# A three-helix minibinder on a Gemmiger recombinase family protein

The binder covered a surface of helices, loops and a stretch of strand on its target, a recombinase family protein from Gemmiger. There, tryptophans and tyrosines lay among charged side chains and a run of serine and threonine.

Target sequence: MVEDKEKHLFFPRVWLYARTSTKDHDVVDWQLSELADWAAQEGYRVVGRSYDFASPKVIWCSGLSAMLHVVRRGEVDAVAVTWISSLGRTRKKLIKILATLQKHNVALITTEENLRYQLYLYGLDTVLVKHTMRKADERSCPTA

Starting binder: MDKAIKAFLEGFKNRKNTSPEDRIFYAHEPLFVLKVMYRRERRRGGGSEATRRRLRMLARMIEVMRRILRRLRRRLRQ

The predicted pose of the binder on its target:
């Protein structure tokens, strides 16, 4: 029925985002399927999904824009991607995306590689990023 | 299988996008594809010799891609 705010605390809302370097819908579908399986396994409520094909010359990413729209509106608690590079290919773009997530208190989850390791690799280890520790969050879940 | 390797090679041959960040981006996708193919073959196979042969091939390709990715990651940070 109507979504309960306390139910929201038990099952954080997540947006799934996929990005591929080739125009291969199977690869995008595989990414989204693996992310959806992860979300179900970890107890996240999937509120939406989007994707982009990242050709070398394309700067505009409508799937990324859709994700950021729900982030800015406070409609999600987390975004999940396969790797941080799905969000952007440059430090400058990654910093902008990460700052947007931080501003709106939205966690970033990467399913195929440790997030802190990836941040270190891109020289972004000083950038503040909320990352949800799902098991820890469930441990501190309020009594109904 | 060949699709994952071709996608990786295509990414490297695109020199206009060969920054360290671009190379890592292009390496992730074939690795992901190979890992998905491995998981699906494992679920689908029944322990046949053909299935075991395919799994060994995929595992070798995954390891090759992981080594390439490790080298790219080293260059990115250093």
């Amino acid at each position: 029925m109507v979504e309960d705010k306390e139910k929201h605390l038990f099952f954080p809302r997540v947006w799934l985002y996929a990005r591929t370097s080739t125009k291969d819908h199977d690869v995008v579908d595989w990414q989204l399927s693996e992310l959806a399986d992860w979300a179900a396994q970890e107890g996240y409520r999937v509120v939406g999904r989007s994707y982009d094909f990242a050709s070398p010359k394309v700067i505009w990413c409508s799937g990324l824009s859709a994700m950021l729209h729900v982030v800015r509106r406070g409609e999600v608690d987390a975004v999940a991607v396969t790797w941080i590079s799905s969000l952007g290919r440059t430090r400058k773009k990654l910093i902008k995306i990460l700052a947007t997530l931080q501003k709106h208190n939205v966690a970033l989850i990467t399913t195929e590689e440790n997030l802190r390791y990836q941040l270190y690799l891109y020289g972004l280890d000083t950038v503040l990023v909320k990352h949800t520790m799902r098991k820890a969050d469930e441990r501190s879940c309020p009594t109904a | 299988m060949d699709k994952a390797i071709k996608a990786f090679l295509e990414g490297f041959k695109n020199r206009k996008n060969t920054s360290p960040e671009d190379r890592i981006f292009y390496a992730h996708e074939p690795l992901f594809v190979l890992k998905v193919m491995y998981r699906r073959e494992r679920r689908r196979g029944g322990g046949s010799e053909a299935t075991r042969r395919r799994l060994r091939m995929l595992a070798r390709m995954i390891e090759v891609m992981r080594r390439i990715l490790r080298r790219l990651r080293r260059r990115l940070r250093q």

The binder's second helix made most of the contacts, meeting the target's Thr20–Thr22 segment, Trp30, Trp83 and Arg89. Its third helix reached target Glu113 and Tyr120–Tyr122. All structures and rankings here came from prediction, not from measurement. Each mutant was compared with its parent, the best design up to that point.

## 1. Phe32Gln

Binder Phe32, which lay against target Trp30, Gln31, Glu34, Trp83 and Glu112, became glutamine. The mutant ranked lower than the starting design. It could not be placed reliably on the target, so lost aromatic packing was only a plausible cause.

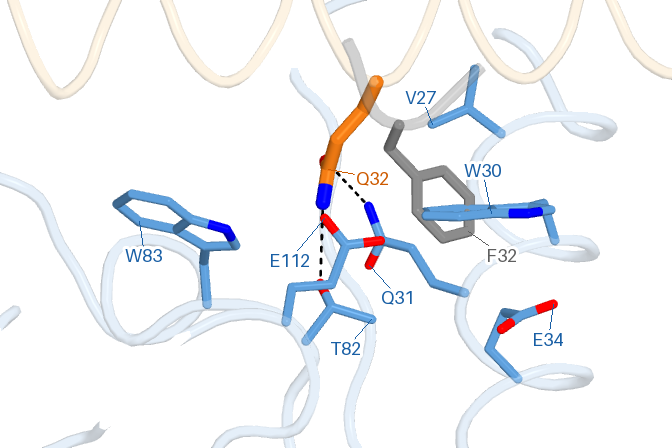
Phe32Gln near target Trp30, Gln31 and Trp83, with the old side chain gray, the new one orange and target residues blue. The close-ups each come from a single predicted structure, whose polar contacts are dashed; the text follows the consensus of the predictions, so the two can differ.

## 2. Phe25Tyr and Phe32His

Tyrosine replaced binder Phe25, which touched target Arg19, Ser21, Ala54, Ser85 and Arg89, while histidine replaced Phe32 beside the target tryptophans. The pair ranked worse, and no dependable binding geometry emerged. Both rings had become more polar, but neither could be blamed alone.

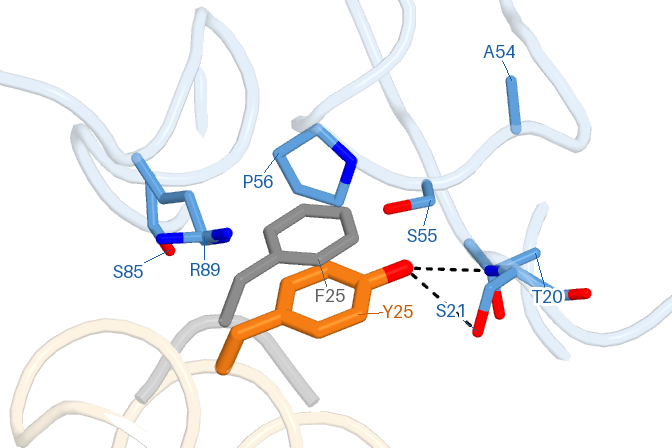
Phe25Tyr with target Ser21, Ala54, Ser85 and Arg89.

## 3. Leu69Ile

Leu69, in the binder's third helix, had no lasting target contact and was changed to isoleucine. This mutant ranked lower, and its position on the target was uncertain. Contacts offered no explanation, although branching near the backbone generally suits helices less well.

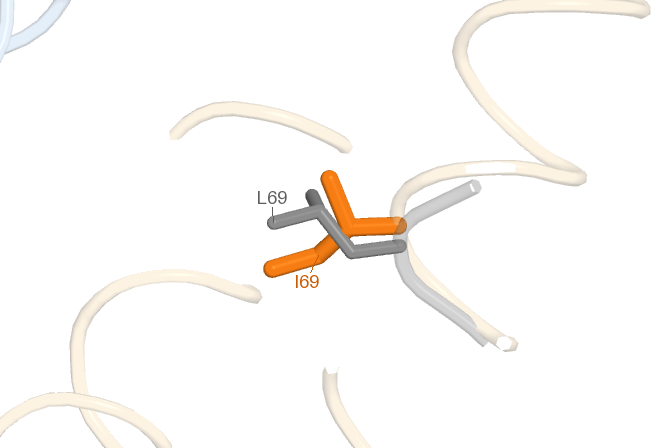
Leu69Ile laid onto the parent's pose, with no target residue close enough to draw.

## 4. His28Gln

Glutamine took the place of binder His28, which rested on target Trp83 and hydrogen-bonded to Ser85. The mutant ranked far higher and became the parent.

Gln28 kept both interactions, while binder Glu21 and Phe25 lost their packing against target Arg89 and Arg19, respectively. These contacts did not explain so large a gain. Possibly the flexible amide met the same partners with better geometry than the ring.

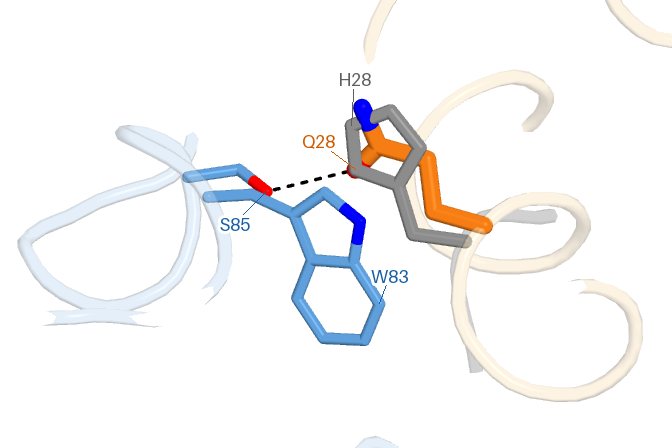
His28Gln with target Trp83 and Ser85.

## 5. Phe32Gln

In the Gln28 parent, binder Phe32 touched target Trp30, Gln31, Glu34, Thr82, Trp83 and Glu112. With glutamine there, the design ranked far worse. Gln32 hydrogen-bonded to target Gln31 but packed only against that residue and Trp83. The new bond apparently could not replace the broad coverage of a phenyl ring.

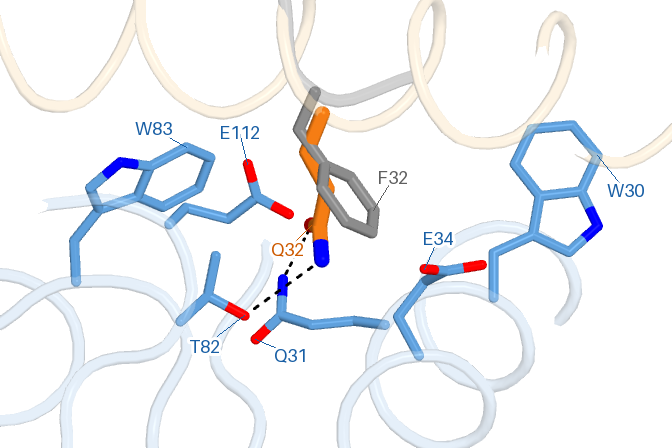
Phe32Gln amid target Trp30, Gln31, Trp83 and Glu112.

## 6. Val33Ala and Val36Ile

Binder Val33, against target Val27 and Trp30, was trimmed to alanine, and Val36, against target Trp30 and Glu34, was enlarged to isoleucine. The combination ranked lower. Ile36 retained its partners, whereas Ala33 no longer reached Val27. Thinner hydrophobic packing at position 33 was a possible cause, though neither substitution was tested separately.

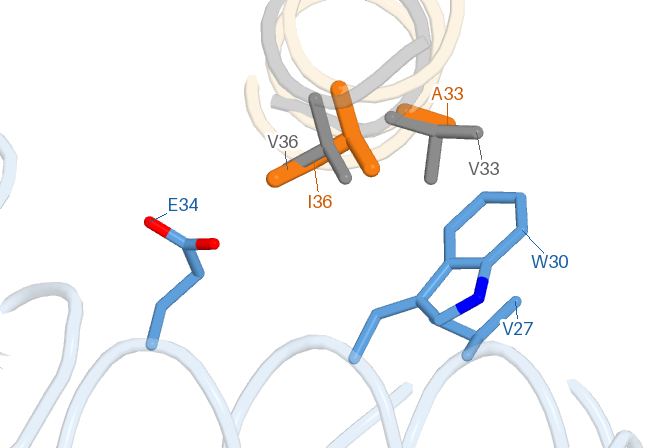
Val36Ile and Val33Ala with target Val27, Trp30 and Glu34.

## 7. Phe25Ile and Lys35Arg

Isoleucine replaced binder Phe25, then touching target Thr20, Ser21, Ala54, Ser85 and Arg89, and arginine replaced Lys35, the salt-bridge partner of target Glu112. The mutant ranked about level with the parent, which was retained.

Arg35 preserved the salt bridge, while Ile25 reached only Ser85 and Arg89. The ring's wider contacts seemed dispensable, unless the arginine had offset their loss.

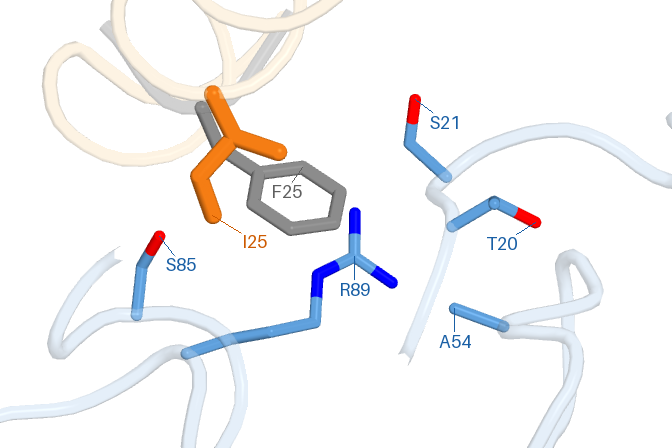
Phe25Ile with target Ser21, Ala54, Ser85 and Arg89.

## 8. Phe32Lys and Arg73Lys

Lysine was substituted for binder Phe32, beside the target tryptophans, and for Arg73, which paired with target Glu113 and lay along Tyr117 and Leu121. The result ranked far lower, with no trustworthy placement. A charge in the phenyl ring's site was probably unfavorable, but the shorter side chain at position 73 may also have contributed.

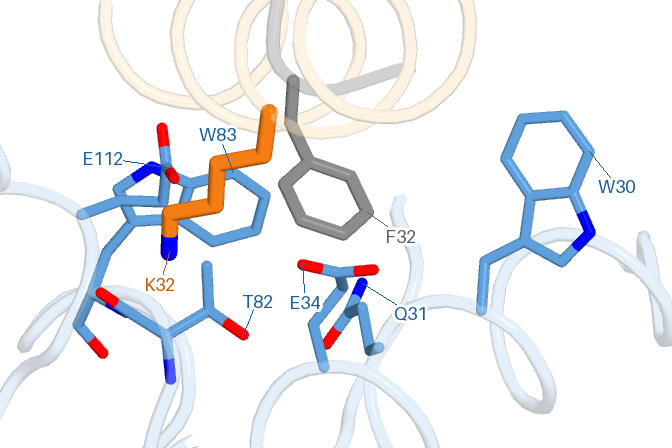
Phe32Lys laid onto the parent's pose, near target Trp30, Trp83 and Glu112.

## 9. Glu29Asn

Binder Glu29 touched target Thr20, Ser21 and Val27 and hydrogen-bonded to both the side chain and backbone of Ser21. Its asparagine mutant ranked far worse. Asn29 kept the side-chain bond but lost the backbone bond and the Val27 contact, suggesting that a shorter, neutral group fitted this segment poorly.

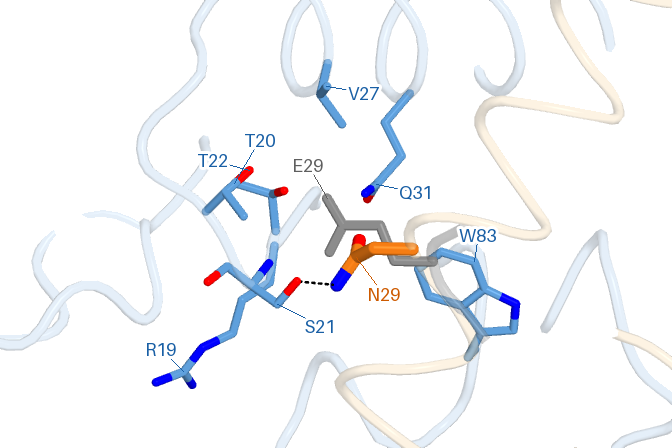
Glu29Asn with target Thr20, Ser21, Thr22 and Val27.

## 10. Tyr26Glu and Val36Asp

Acidic residues replaced binder Tyr26, which touched target Ser21 and hydrogen-bonded to Arg89, and binder Val36, which leaned on target Trp30 and Glu34. This design ranked far lower and gave no reliable model of the complex. Asp36 might have been repelled by Glu34, but its effect could not be separated from the loss of the tyrosine.

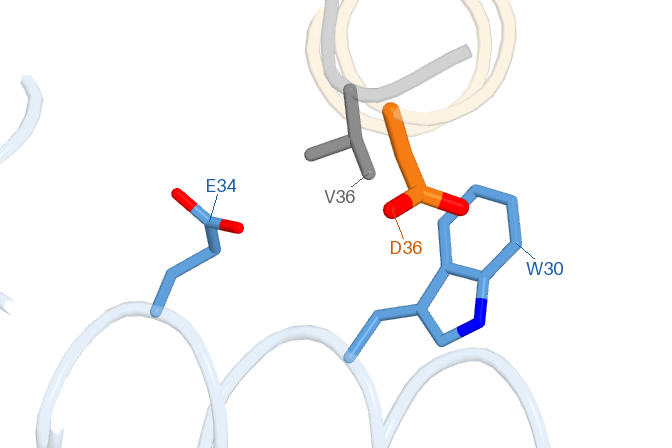
Val36Asp laid onto the parent's pose, beside target Trp30 and Glu34.

## 11. Phe8Ala

Phe8, in the binder's first helix, made no consistent target contact and was cut back to alanine. The mutant ranked higher, and Ala8 was carried forward with Gln28.

Ala8 only grazed target Thr22, but binder Ala4 now met target Trp30. Removing the bulky ring may have let the first helix settle closer to the target.

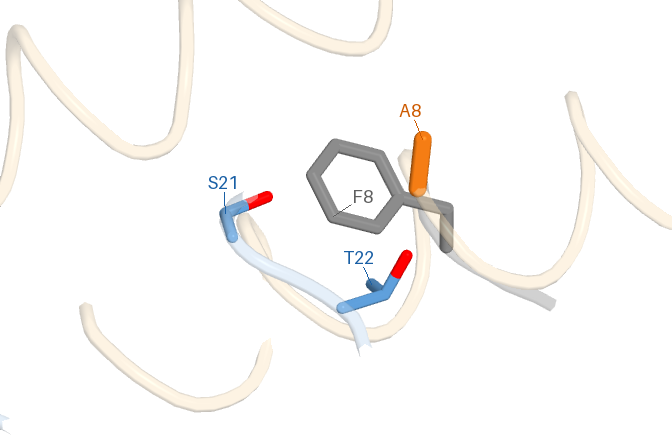
Phe8Ala with target Ser21 and Thr22.

## 12. Phe32Gln

In the Ala8 parent, binder Phe32 still spanned target Trp30, Trp83 and their neighbors. Exchanging it for glutamine gave a design that ranked far worse. Gln32 touched only Trp83, and binder Glu29 lost its contacts with target Thr22 and Val27. The ring thus appeared to support neighboring interactions as well as its own.

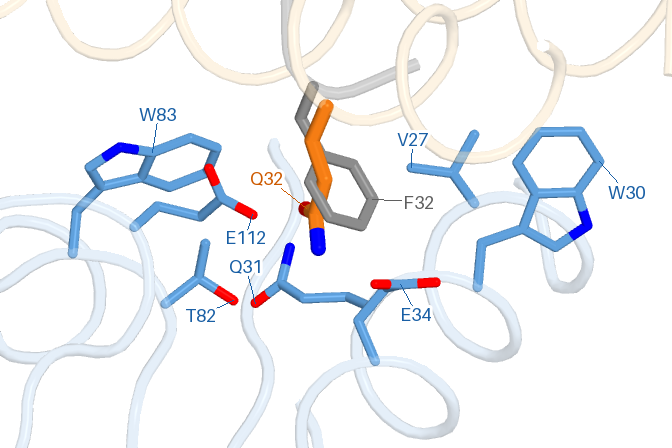
Phe32Gln with target Val27, Trp30, Trp83 and Glu112.

## 13. Ala4His and Met37Ile

Binder Ala4, resting on target Trp30, became histidine, and Met37, which merely brushed that ring, became isoleucine. Together they ranked better, and both entered the parent.

His4 hydrogen-bonded to target Asp26 and lay against it and Trp30. Ile37 also packed against Trp30, while binder Arg40 lost contact with it. A snugger fit around the indole, the added hydrogen bond, or both could have accounted for the gain.

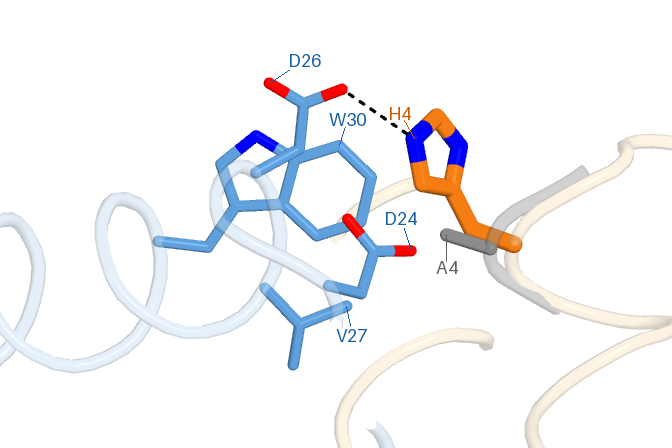
Ala4His with target Asp24, Asp26, Val27 and Trp30.

## 14. Leu34Ala

Binder Leu34, in the second helix but without persistent target contact, was shortened to alanine. The ranking was essentially unchanged, and the parent stayed. Ala34 likewise had no regular partner. Binder Arg40 regained target Trp30 and Arg77 hydrogen-bonded to target Tyr120, without evident benefit.

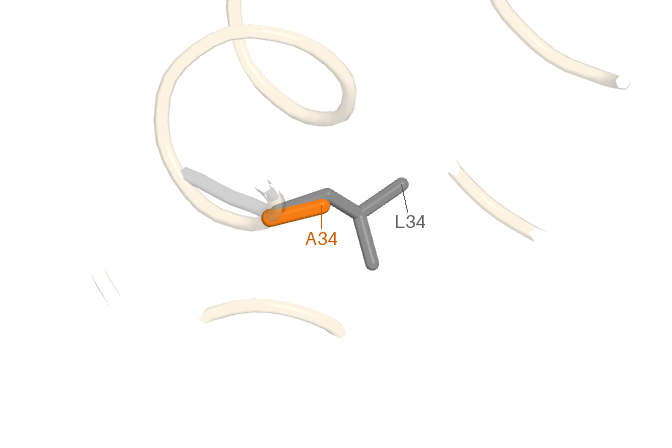
Leu34Ala, with no target residue near enough to draw.

## 15. Glu29Asn

Asparagine replaced binder Glu29, which by now hydrogen-bonded to the backbones and side chains of target Ser21 and Thr22 and touched Thr20 and Val27. The mutant ranked lower. Asn29 retained only a hydrogen bond to Thr22, again suggesting a need for glutamate's reach or charge.

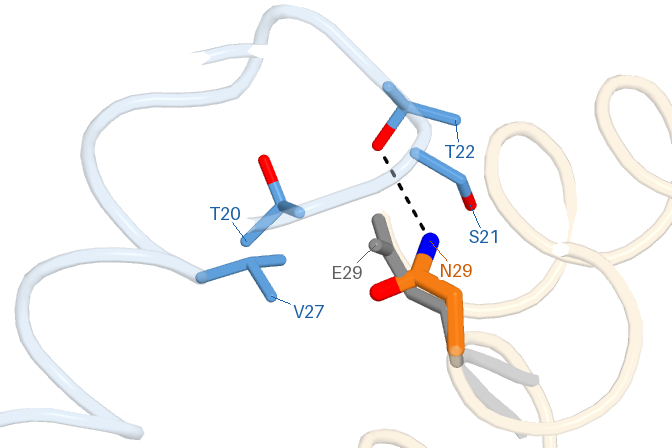
Glu29Asn beside target Thr20, Ser21, Thr22 and Val27.

## 16. Glu29His

The same binder glutamate, bonded to target Ser21 and Thr22, was changed to histidine. Against the parent, this design ranked worse. His29 hydrogen-bonded to target Gln31 and the backbones of Arg19 and Ser21, and touched Thr20, Ser21 and Trp83. It gave up Thr22 and Val27, however, and binder Val33 lost target Trp30. A carboxylate probably matched the clustered hydroxyl and backbone NH groups better than a ring could.

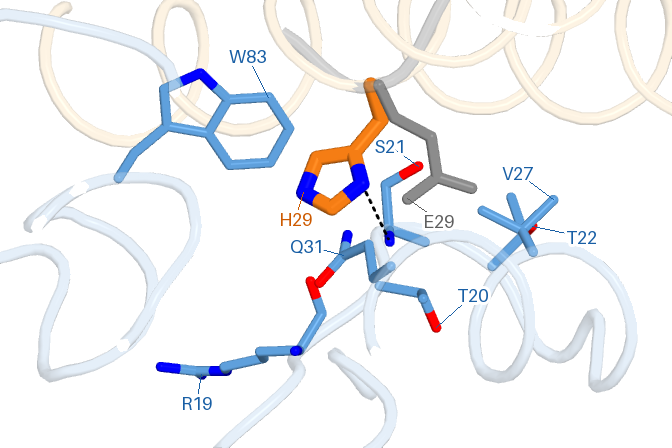
Glu29His with target Arg19, Ser21, Gln31 and Trp83.

## What the predictions favored

The best design came from mutant 13. It carried Ala4His, Phe8Ala, His28Gln and Met37Ile, ranked far higher than the start, and had a confidently predicted interface.

Final binder: MDKHIKAALEGFKNRKNTSPEDRIFYAQEPLFVLKVIYRRERRRGGGSEATRRRLRMLARMIEVMRRILRRLRRRLRQ

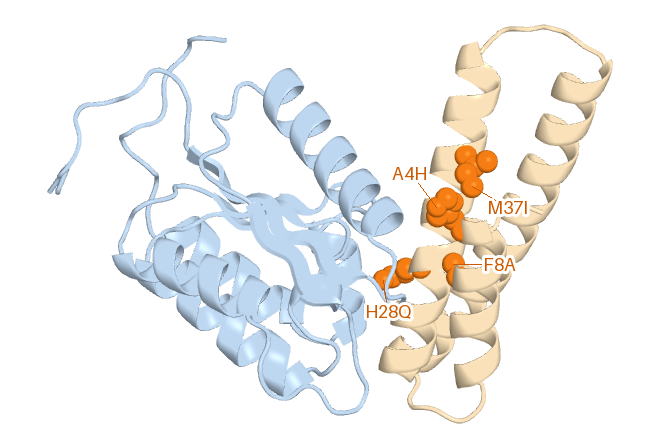
The whole final complex, with the target pale blue, the binder pale orange and side chains that differ from the start as orange spheres.

The predictions favored an interface carried by the binder's second helix. At its center were phenylalanine at position 32 against target Trp30 and Trp83, glutamate at 29 bonded to target Ser21 and Thr22, and glutamine rather than histidine at 28 beside target Trp83 and Ser85. Binder Val33, Val36 and Ile37 gave target Trp30 nonpolar cover. In the first helix, a small residue at 8 was preferred, as was His4 when introduced with Ile37.

Binder Asp22, Lys35, Arg39 and Arg73 formed modelled salt bridges with target Arg89, Glu112, Glu34 and Glu113, respectively, though their individual worth was not tested. Isoleucine at binder position 25 was tolerated alongside arginine at 35.

The clearest things to avoid for predicted binding were a polar replacement for Phe32 and asparagine or histidine at 29. Isoleucine at 69 was also disfavored, while the evidence against alanine at 33 and acids at 26 and 36 came only from paired substitutions.